The target is a DUF4352 domain-containing protein from Chryseobacterium.

Target sequence: MKNLIFSLPFFLTLFFGTHVNAQKISDGQTIEINGMSVTFNILNKESVEAGGKPYDRYKVSATVKNASDKGYNIRLSSYPQIVSNIGLVELNCINATGAKLTSKKIELKMKAQMINVSYSAYDKSGKFTTNMIPITGSYYFDPGDTISDNAIFIVPQGEKPDVSVRNLR

Starting minibinder: GYEIEVEISPSDAEPPSVSARVEVRRPGERRKAAVADLTFDDNSEEAVRALRSLGVRVGRKIIEALQ

Structure prediction before any mutation:
Amino acid sequence: MKNLIFSLPFFLTLFFGTHVNAQKISDGQTIEINGMSVTFNILNKESVEAGGKPYDRYKVSATVKNASDKGYNIRLSSYPQIVSNIGLVELNCINATGAKLTSKKIELKMKAQMINVSYSAYDKSGKFTTNMIPITGSYYFDPGDTISDNAIFIVPQGEKPDVSVRNLR
Amino acid sequence: GYEIEVEISPSDAEPPSVSARVEVRRPGERRKAAVADLTFDDNSEEAVRALRSLGVRVGRKIIEALQ
Repeated sequence: MKNLIFSLPFFLTLFFGTHVNAQKISDGQTIEINGMSVTFNILNKESVEAGGKPYDRYKVSATVKNASDKGYNIRLSSYPQIVSNIGLVELNCINATGAKLTSKKIELKMKAQMINVSYSAYDKSGKFTTNMIPITGSYYFDPGDTISDNAIFIVPQGEKPDVSVRNLR
Repeated sequence: GYEIEVEISPSDAEPPSVSARVEVRRPGERRKAAVADLTFDDNSEEAVRALRSLGVRVGRKIIEALQ
């Protein structure tokens, strides 16, 4: 009887120590992460052979929805830096134990806002005329917006892809 | 080649804004070949950096159109 009281606080401490599986999703599942709703689907599977070894080729889709009431808007400040700052979520292909199955990733990114910019220039007759050009002016992801992408995961035969979802915000 | 000048003019007036004048010139010429004016409804440091970057991209697109 004295030993049973001693073990109860220990089990409660271990119960709160779990992690890792909170960001894994399987075919047809949705997870909420940082106000974003992320869904993963397997669209088809076919058997293939490479180098005499059998593989399974999965066509998959990933979707992210802004499930919050907060929009993202990033005006472009520098081309290389802006491209790196527009990610929303990254999905890595894993097996049931969390081991990576392929280096192929899915990165879902903010939408591009195109703008028309007017400019004035001299035409061939020497007249100063107004013209228009389209250009990317910002990136955005408003409440209720949805972004989707497809990918091909090639995995060892018999493996079924799950994904680990990472927040990029 | 062509030269791009982006002049940034922030304003603290209500509402706050920042403007840019993008001028494109042929080398050695005083007269601009083209000009564009851009405005953001914000004067933060991020808005200024974004407008300067946009101004350069606009200048490059104008040069492409002139060629």

All structures here are modelled, so every effect on binding is a prediction rather than a measurement.

Problem: What happens to predicted affinity when Phe40→Tyr/Ile62→Phe is introduced into the binder?

Solution: It falls sharply, so the starting design remains the parent sequence, the best so far. Binder Ile62 rested against target Tyr119, while Phe40 had no lasting contact. The mutant cannot be placed reliably on the target, so contacts cannot explain the loss.

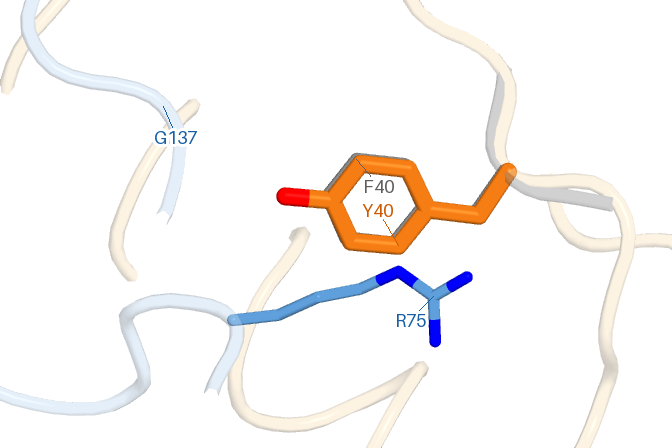
Phe40→Tyr, overlaid on the parent's pose near target Arg75 and Gly137, with the old side chain gray, the new one orange and target residues blue. Only one of the repeated predictions is pictured each time, with dashes for its possible hydrogen bonds; the discussion ignores those that don't recur across predictions.

Problem: Compare the Arg49→Asp/Ile62→Val mutant with the parent sequence: which is predicted to bind more tightly?

Solution: Neither; they look equivalent, and the parent stays. Binder position 49 makes no persistent contact with either charge. Val62 still reaches target Tyr119, suggesting that a smaller branched side chain suffices.

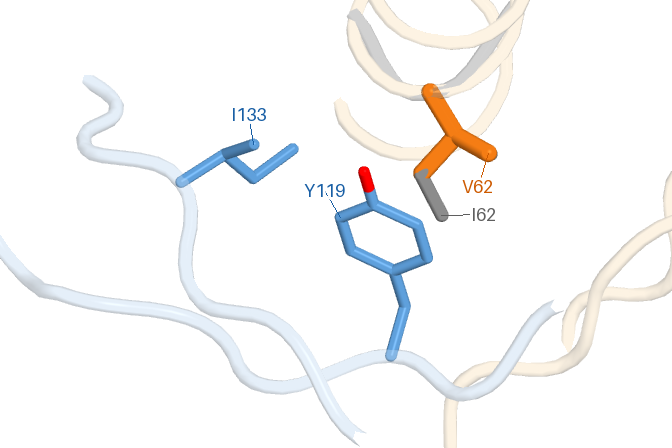
Ile62→Val with target Tyr119 and Ile133.

Problem: State whether Ala34→Phe/Arg57→Phe is predicted to be favourable or unfavourable for binding.

Solution: Strongly unfavourable, and both mutations are dropped. Binder Ala34 lay against target Ala121, while Arg57 touched target Ile135 and hydrogen-bonded to the Thr136 backbone. Either new ring might crowd its site, but the mutant's placement is too uncertain to tell.

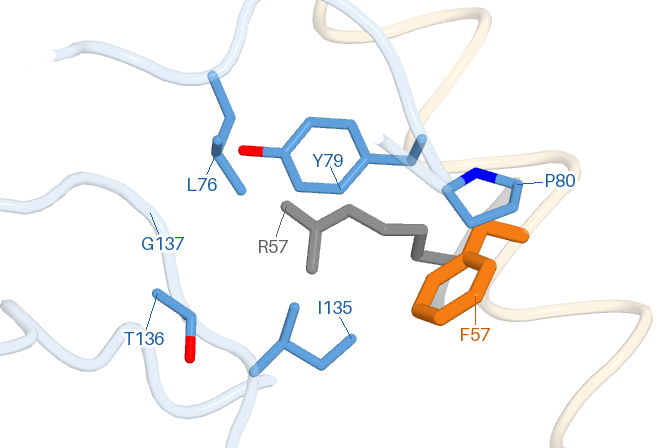
Arg57→Phe with target Leu76, Tyr79, Pro80, Ile135, Thr136 and Gly137.

Problem: Is predicted binding lower or higher after Phe40→Trp/Ser53→Ala?

Solution: Neither; it is essentially the same, and the parent is kept. Both binder positions gain contacts: Trp40 with target Arg75, and Ala53 with target Ser77 and Ser78. Binder Glu46 also forms a salt bridge with Arg75, yet these additions bring no clear benefit.

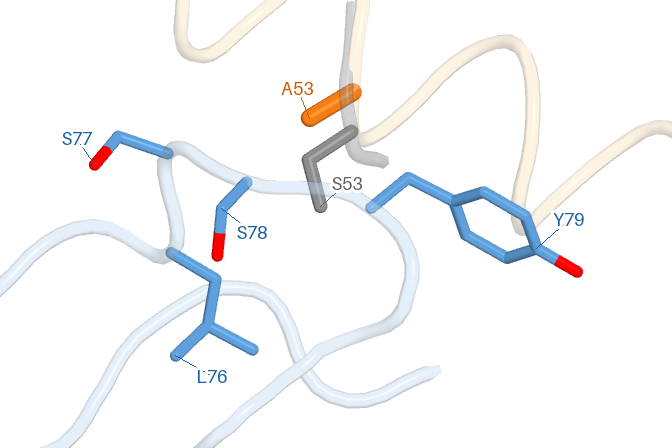
Ser53→Ala with target Leu76, Ser77, Ser78 and Tyr79.

Problem: Would the binder be expected to bind better or worse after Arg31→Glu/Arg49→His?

Solution: Neither, it should be similar, so the parent stands. Binder loop residue 31 loses its contact with target Tyr122, which seems dispensable, and position 49 stays unengaged. Binder Lys61 replaces Leu54 against target Ile135.

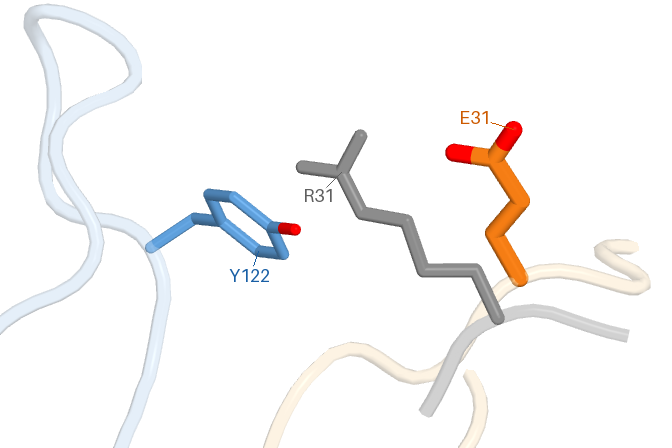
Arg31→Glu with target Tyr122.

Problem: What happens to predicted affinity when Ala36→Ser/Leu54→Trp is introduced?

Solution: It rises greatly, and this mutant becomes the parent sequence. In the binder's helix, Leu54 touched only target Ile135, whereas Trp54 spans Leu76, Ser77, Ile115 and Ile135, a largely hydrophobic patch suited to a broad ring. In the binder's third strand, Ser36 keeps alanine's contact with target Tyr119 and adds a hydrogen bond to the Ser118 backbone. Binder Phe40 also now meets target Ser78 and Tyr79. Either mutation or both could account for the gain.

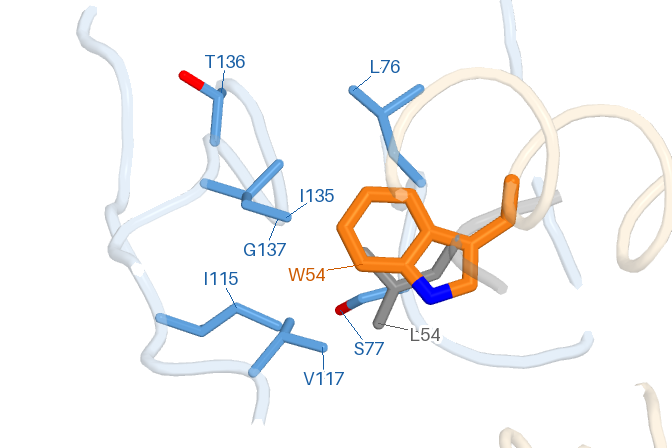
Leu54→Trp with target Leu76, Ser77, Ile115, Val117, Ile135, Thr136 and Gly137.

Problem: Which is predicted to bind more tightly, the Val6→Ile/Ala50→Gly mutant or the parent sequence?

Solution: The mutant, which becomes the new parent. Binder Ala50 leaned on target Tyr79 and Gln81; Gly50 instead hydrogen-bonds to Gln81 through its backbone. Removing the methyl group may let this target loop approach more closely, as binder Phe40 now reaches Gln81 too. Binder position 6 stays off the interface, though an indirect contribution is possible.

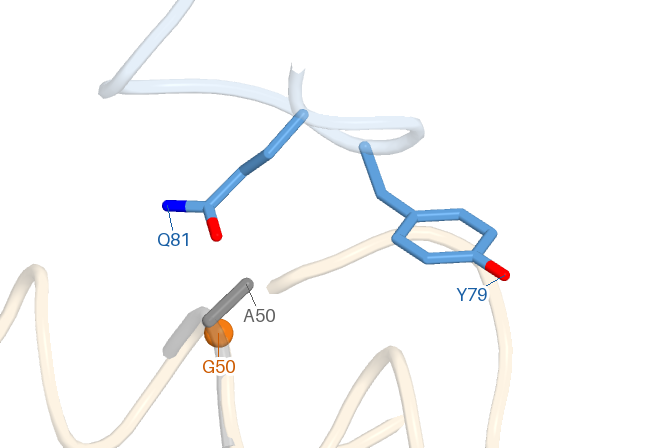
Ala50→Gly with target Tyr79 and Gln81.

Problem: State whether Phe40→Thr/Gly50→Ala is expected to favour binding.

Solution: It is very unfavourable, and the parent is retained. Binder Phe40 covered target Ser77, Ser78, Tyr79 and Gln81, a reach that short Thr40 lacks. Ala50 touches Ser78 and Tyr79 but forfeits the Gln81 hydrogen bond. Binder Asp42, Ser44 and Ala47 all release Tyr79, suggesting that these loop contacts depend on one another.

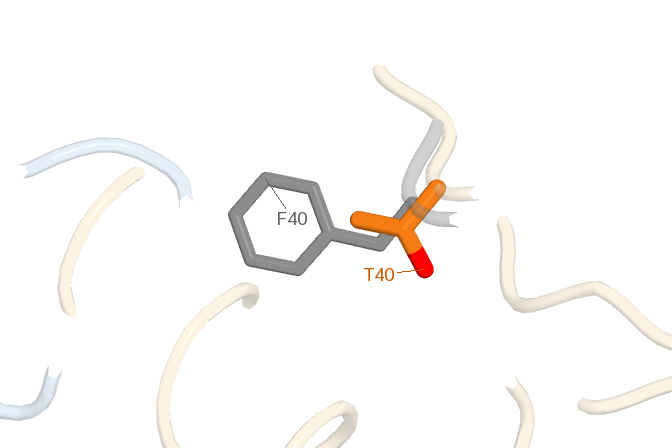
Phe40→Thr, with the old binder overlaid on the new pose and no target residue near enough to draw.

Problem: Is modelled binding lower or higher after Arg31→Gln/Ala47→Leu?

Solution: Much lower, so the parent stays. Binder Ala47 sat against target Tyr79; Leu47 only grazes Ser77 and Ser78, and binder Phe40 loses most of its loop contacts. Gln31 loosens the contact with target Tyr122, but glutamate was tolerated there, so leucine's bulk is the likelier cause.

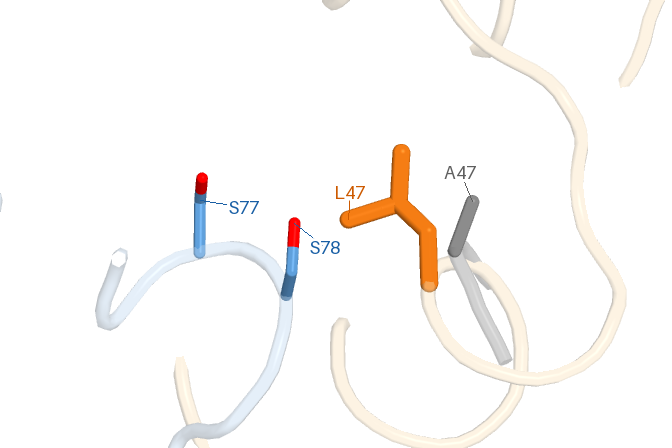
Ala47→Leu near target Ser77 and Ser78, with the old binder overlaid on the new pose.

Problem: Would the binder be expected to bind better or worse after Val35→Phe/Trp54→Ala?

Solution: Far worse, and neither mutation is kept. Binder Phe35 preserves valine's backbone hydrogen bond with target Ser120 and contact with Phe128, and adds Tyr122. Ala54, however, loses all of tryptophan's contacts, and the binder shifts. Vacating the hydrophobic patch is the probable cause, though Phe35 may contribute.

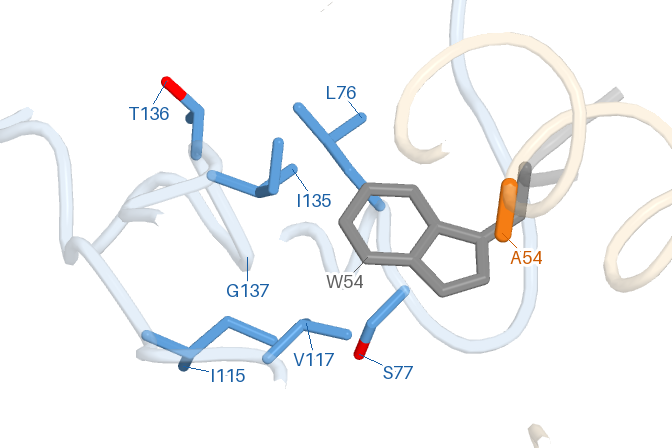
Trp54→Ala with target Leu76, Ser77, Ile115, Val117, Ile135, Thr136 and Gly137.

Problem: What happens to predicted affinity when Ser44→Met/Gly50→His is introduced?

Solution: It drops steeply, leaving the parent in place. Binder Ser44 hydrogen-bonded to target Tyr79, and Gly50 to Gln81; neither replacement holds any contact. Methionine lacks serine's hydroxyl, and histidine may be too large beside the target loop.

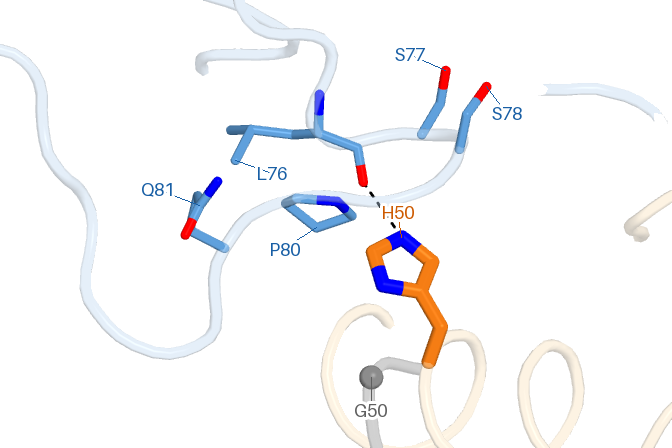
Gly50→His with target Leu76, Ser77, Ser78, Pro80 and Gln81.

Problem: Compare the Ala34→Thr/Leu38→Met mutant with the parent sequence: which is predicted to bind more tightly?

Solution: The parent, by a wide margin, so it stays. Binder residue 34 leaves target Ala121 and takes over the Ser120 backbone hydrogen bond from Val35, while binder Ser36 loses its bond to target Ser118. The paired strands appear to slip. Met38 also loses leucine's faint contact with target Val117, and either mutation could be responsible.

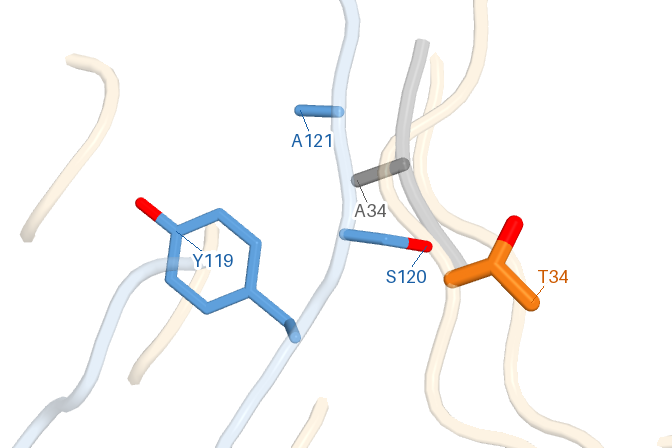
Ala34→Thr with target Tyr119, Ser120 and Ala121.

Problem: State whether Arg57→Leu/Leu66→Val is predicted to be favourable or unfavourable.

Solution: Neither; it looks neutral, and the parent is unchanged. Binder Leu57 only brushes target Leu76, where arginine lay, and position 66 swaps a marginal contact with target Ala121 for one with Tyr119. Neither helix side chain seems essential.

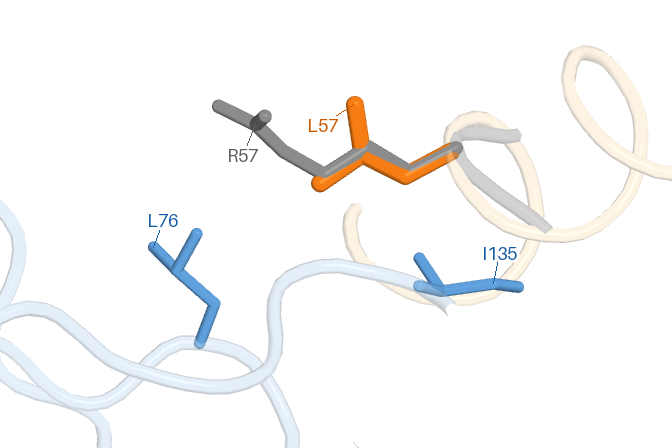
Arg57→Leu with target Leu76 and Ile135.

Problem: Is predicted binding lower or higher after Asp42→Met/Val58→Ile?

Solution: Far lower, and the mutant is set aside. Binder residue 58 keeps target Val117 but loses Ile135. Met42 touches target Tyr79 as aspartate did, yet binder Ser44 and Ala47 let go of it. A reshaped binder loop or a tight fit at 58 could each explain this.

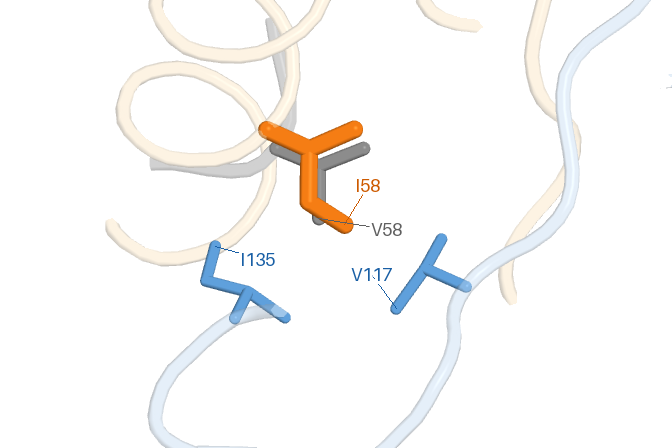
Val58→Ile with target Val117 and Ile135.

Problem: Would the binder be expected to bind better or worse after Asp41→Met/Glu46→Val?

Solution: Worse, so the parent remains. Binder position 41 loses a faint contact with target Tyr79, while Val46 keeps glutamate's Tyr79 contact and adds Pro80. The hydrogen bonds from binder Ser44 to Tyr79 and Gly50 to Gln81 disappear, probably outweighing the added hydrophobic contact.

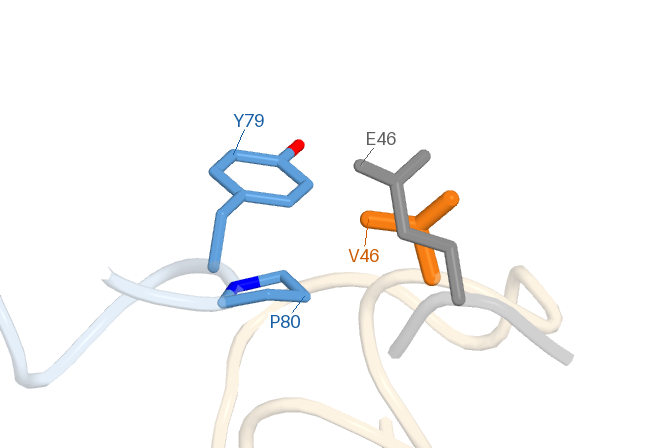
Glu46→Val with target Tyr79 and Pro80.

Problem: What happens to predicted affinity when Arg31→Tyr/Ala33→Ile is introduced?

Solution: It holds steady, and the parent is kept. Binder residue 31 leaves target Tyr122, while residue 33, previously just skimming the target, forms a backbone hydrogen bond with Tyr122. The changes may offset each other, or both may matter little.

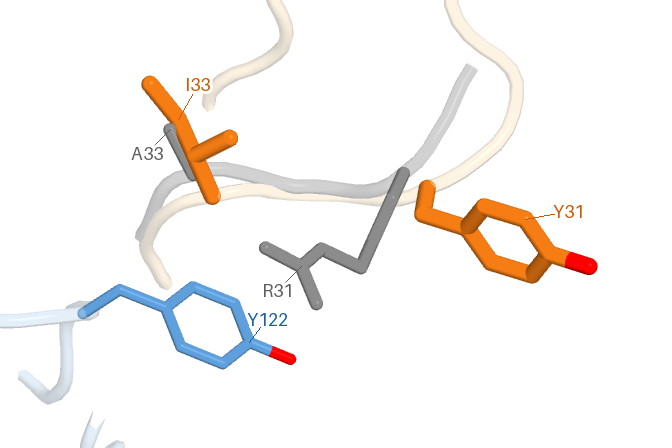
Ala33→Ile and Arg31→Tyr with target Tyr122.

Problem: Which is predicted to bind more tightly, the Arg31→Lys/Lys32→Gln mutant or the parent sequence?

Solution: Neither; they look alike, and the parent stays. Binder Lys31, long and positive like arginine, still lies along target Tyr122. Gln32 touches target Phe128 more lightly than lysine did, at no apparent cost.

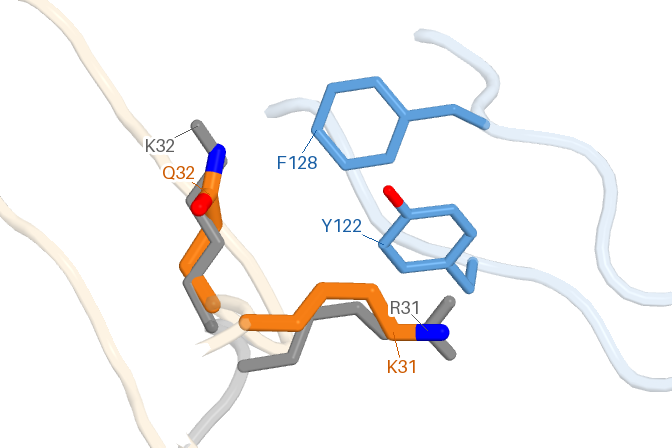
Arg31→Lys and Lys32→Gln with target Tyr122 and Phe128.

Problem: State whether Arg31→Leu/Lys32→Ser is predicted to be favourable or unfavourable.

Solution: Neither; it looks neutral, so the parent stands. Binder residue 31 moves from target Tyr122 to Phe128, which Ser32 now only skims. The target Ser120 backbone bond again passes from binder Val35 to residue 34, but Ser36 keeps its bond to target Ser118. That exchange alone therefore seems tolerable.

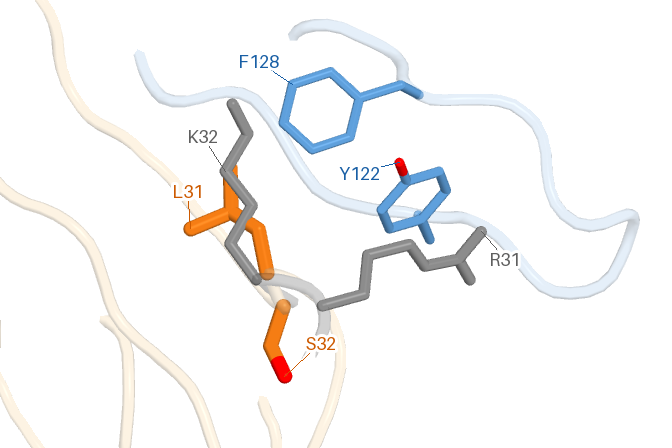
Lys32→Ser and Arg31→Leu with target Tyr122 and Phe128.

The best design overall carries Val6→Ile/Ala36→Ser/Ala50→Gly/Leu54→Trp. It has a confidently modelled interface and is predicted to bind far better than the start.

Final sequence: GYEIEIEISPSDAEPPSVSARVEVRRPGERRKAAVSDLTFDDNSEEAVRGLRSWGVRVGRKIIEALQ

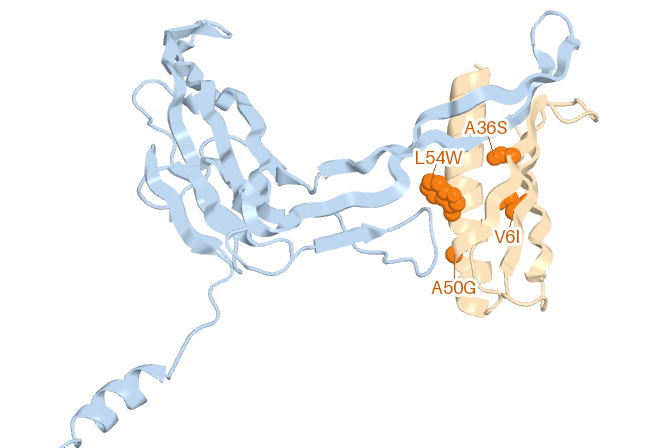
The final complex, with the target pale blue, the binder pale orange and side chains that differ from the start as orange spheres.

Since all mutations came in pairs, single-position preferences are inferences. The predictions favour a large aromatic side chain at binder position 54, covering target Leu76, Ile115 and Ile135, with Val58 against Val117 and Ile135, and isoleucine or valine at 62 against Tyr119. They also favour a binder strand paired with the target's, with small Ala34 beside Ala121, the Val35 backbone bonded to Ser120, and Ser36 bonded to Ser118.

For the target loop around Tyr79 and Gln81, they favour aromatic Phe40, polar Asp42, Ser44 and Glu46, and minimal bulk at Ala47 and Gly50 on the binder. Binder positions 31, 32 and 49 look permissive. The changes to avoid are shrinking 40 or 54, enlarging 34, 47 or 50, and trading the polar residues around Tyr79 for hydrophobic ones.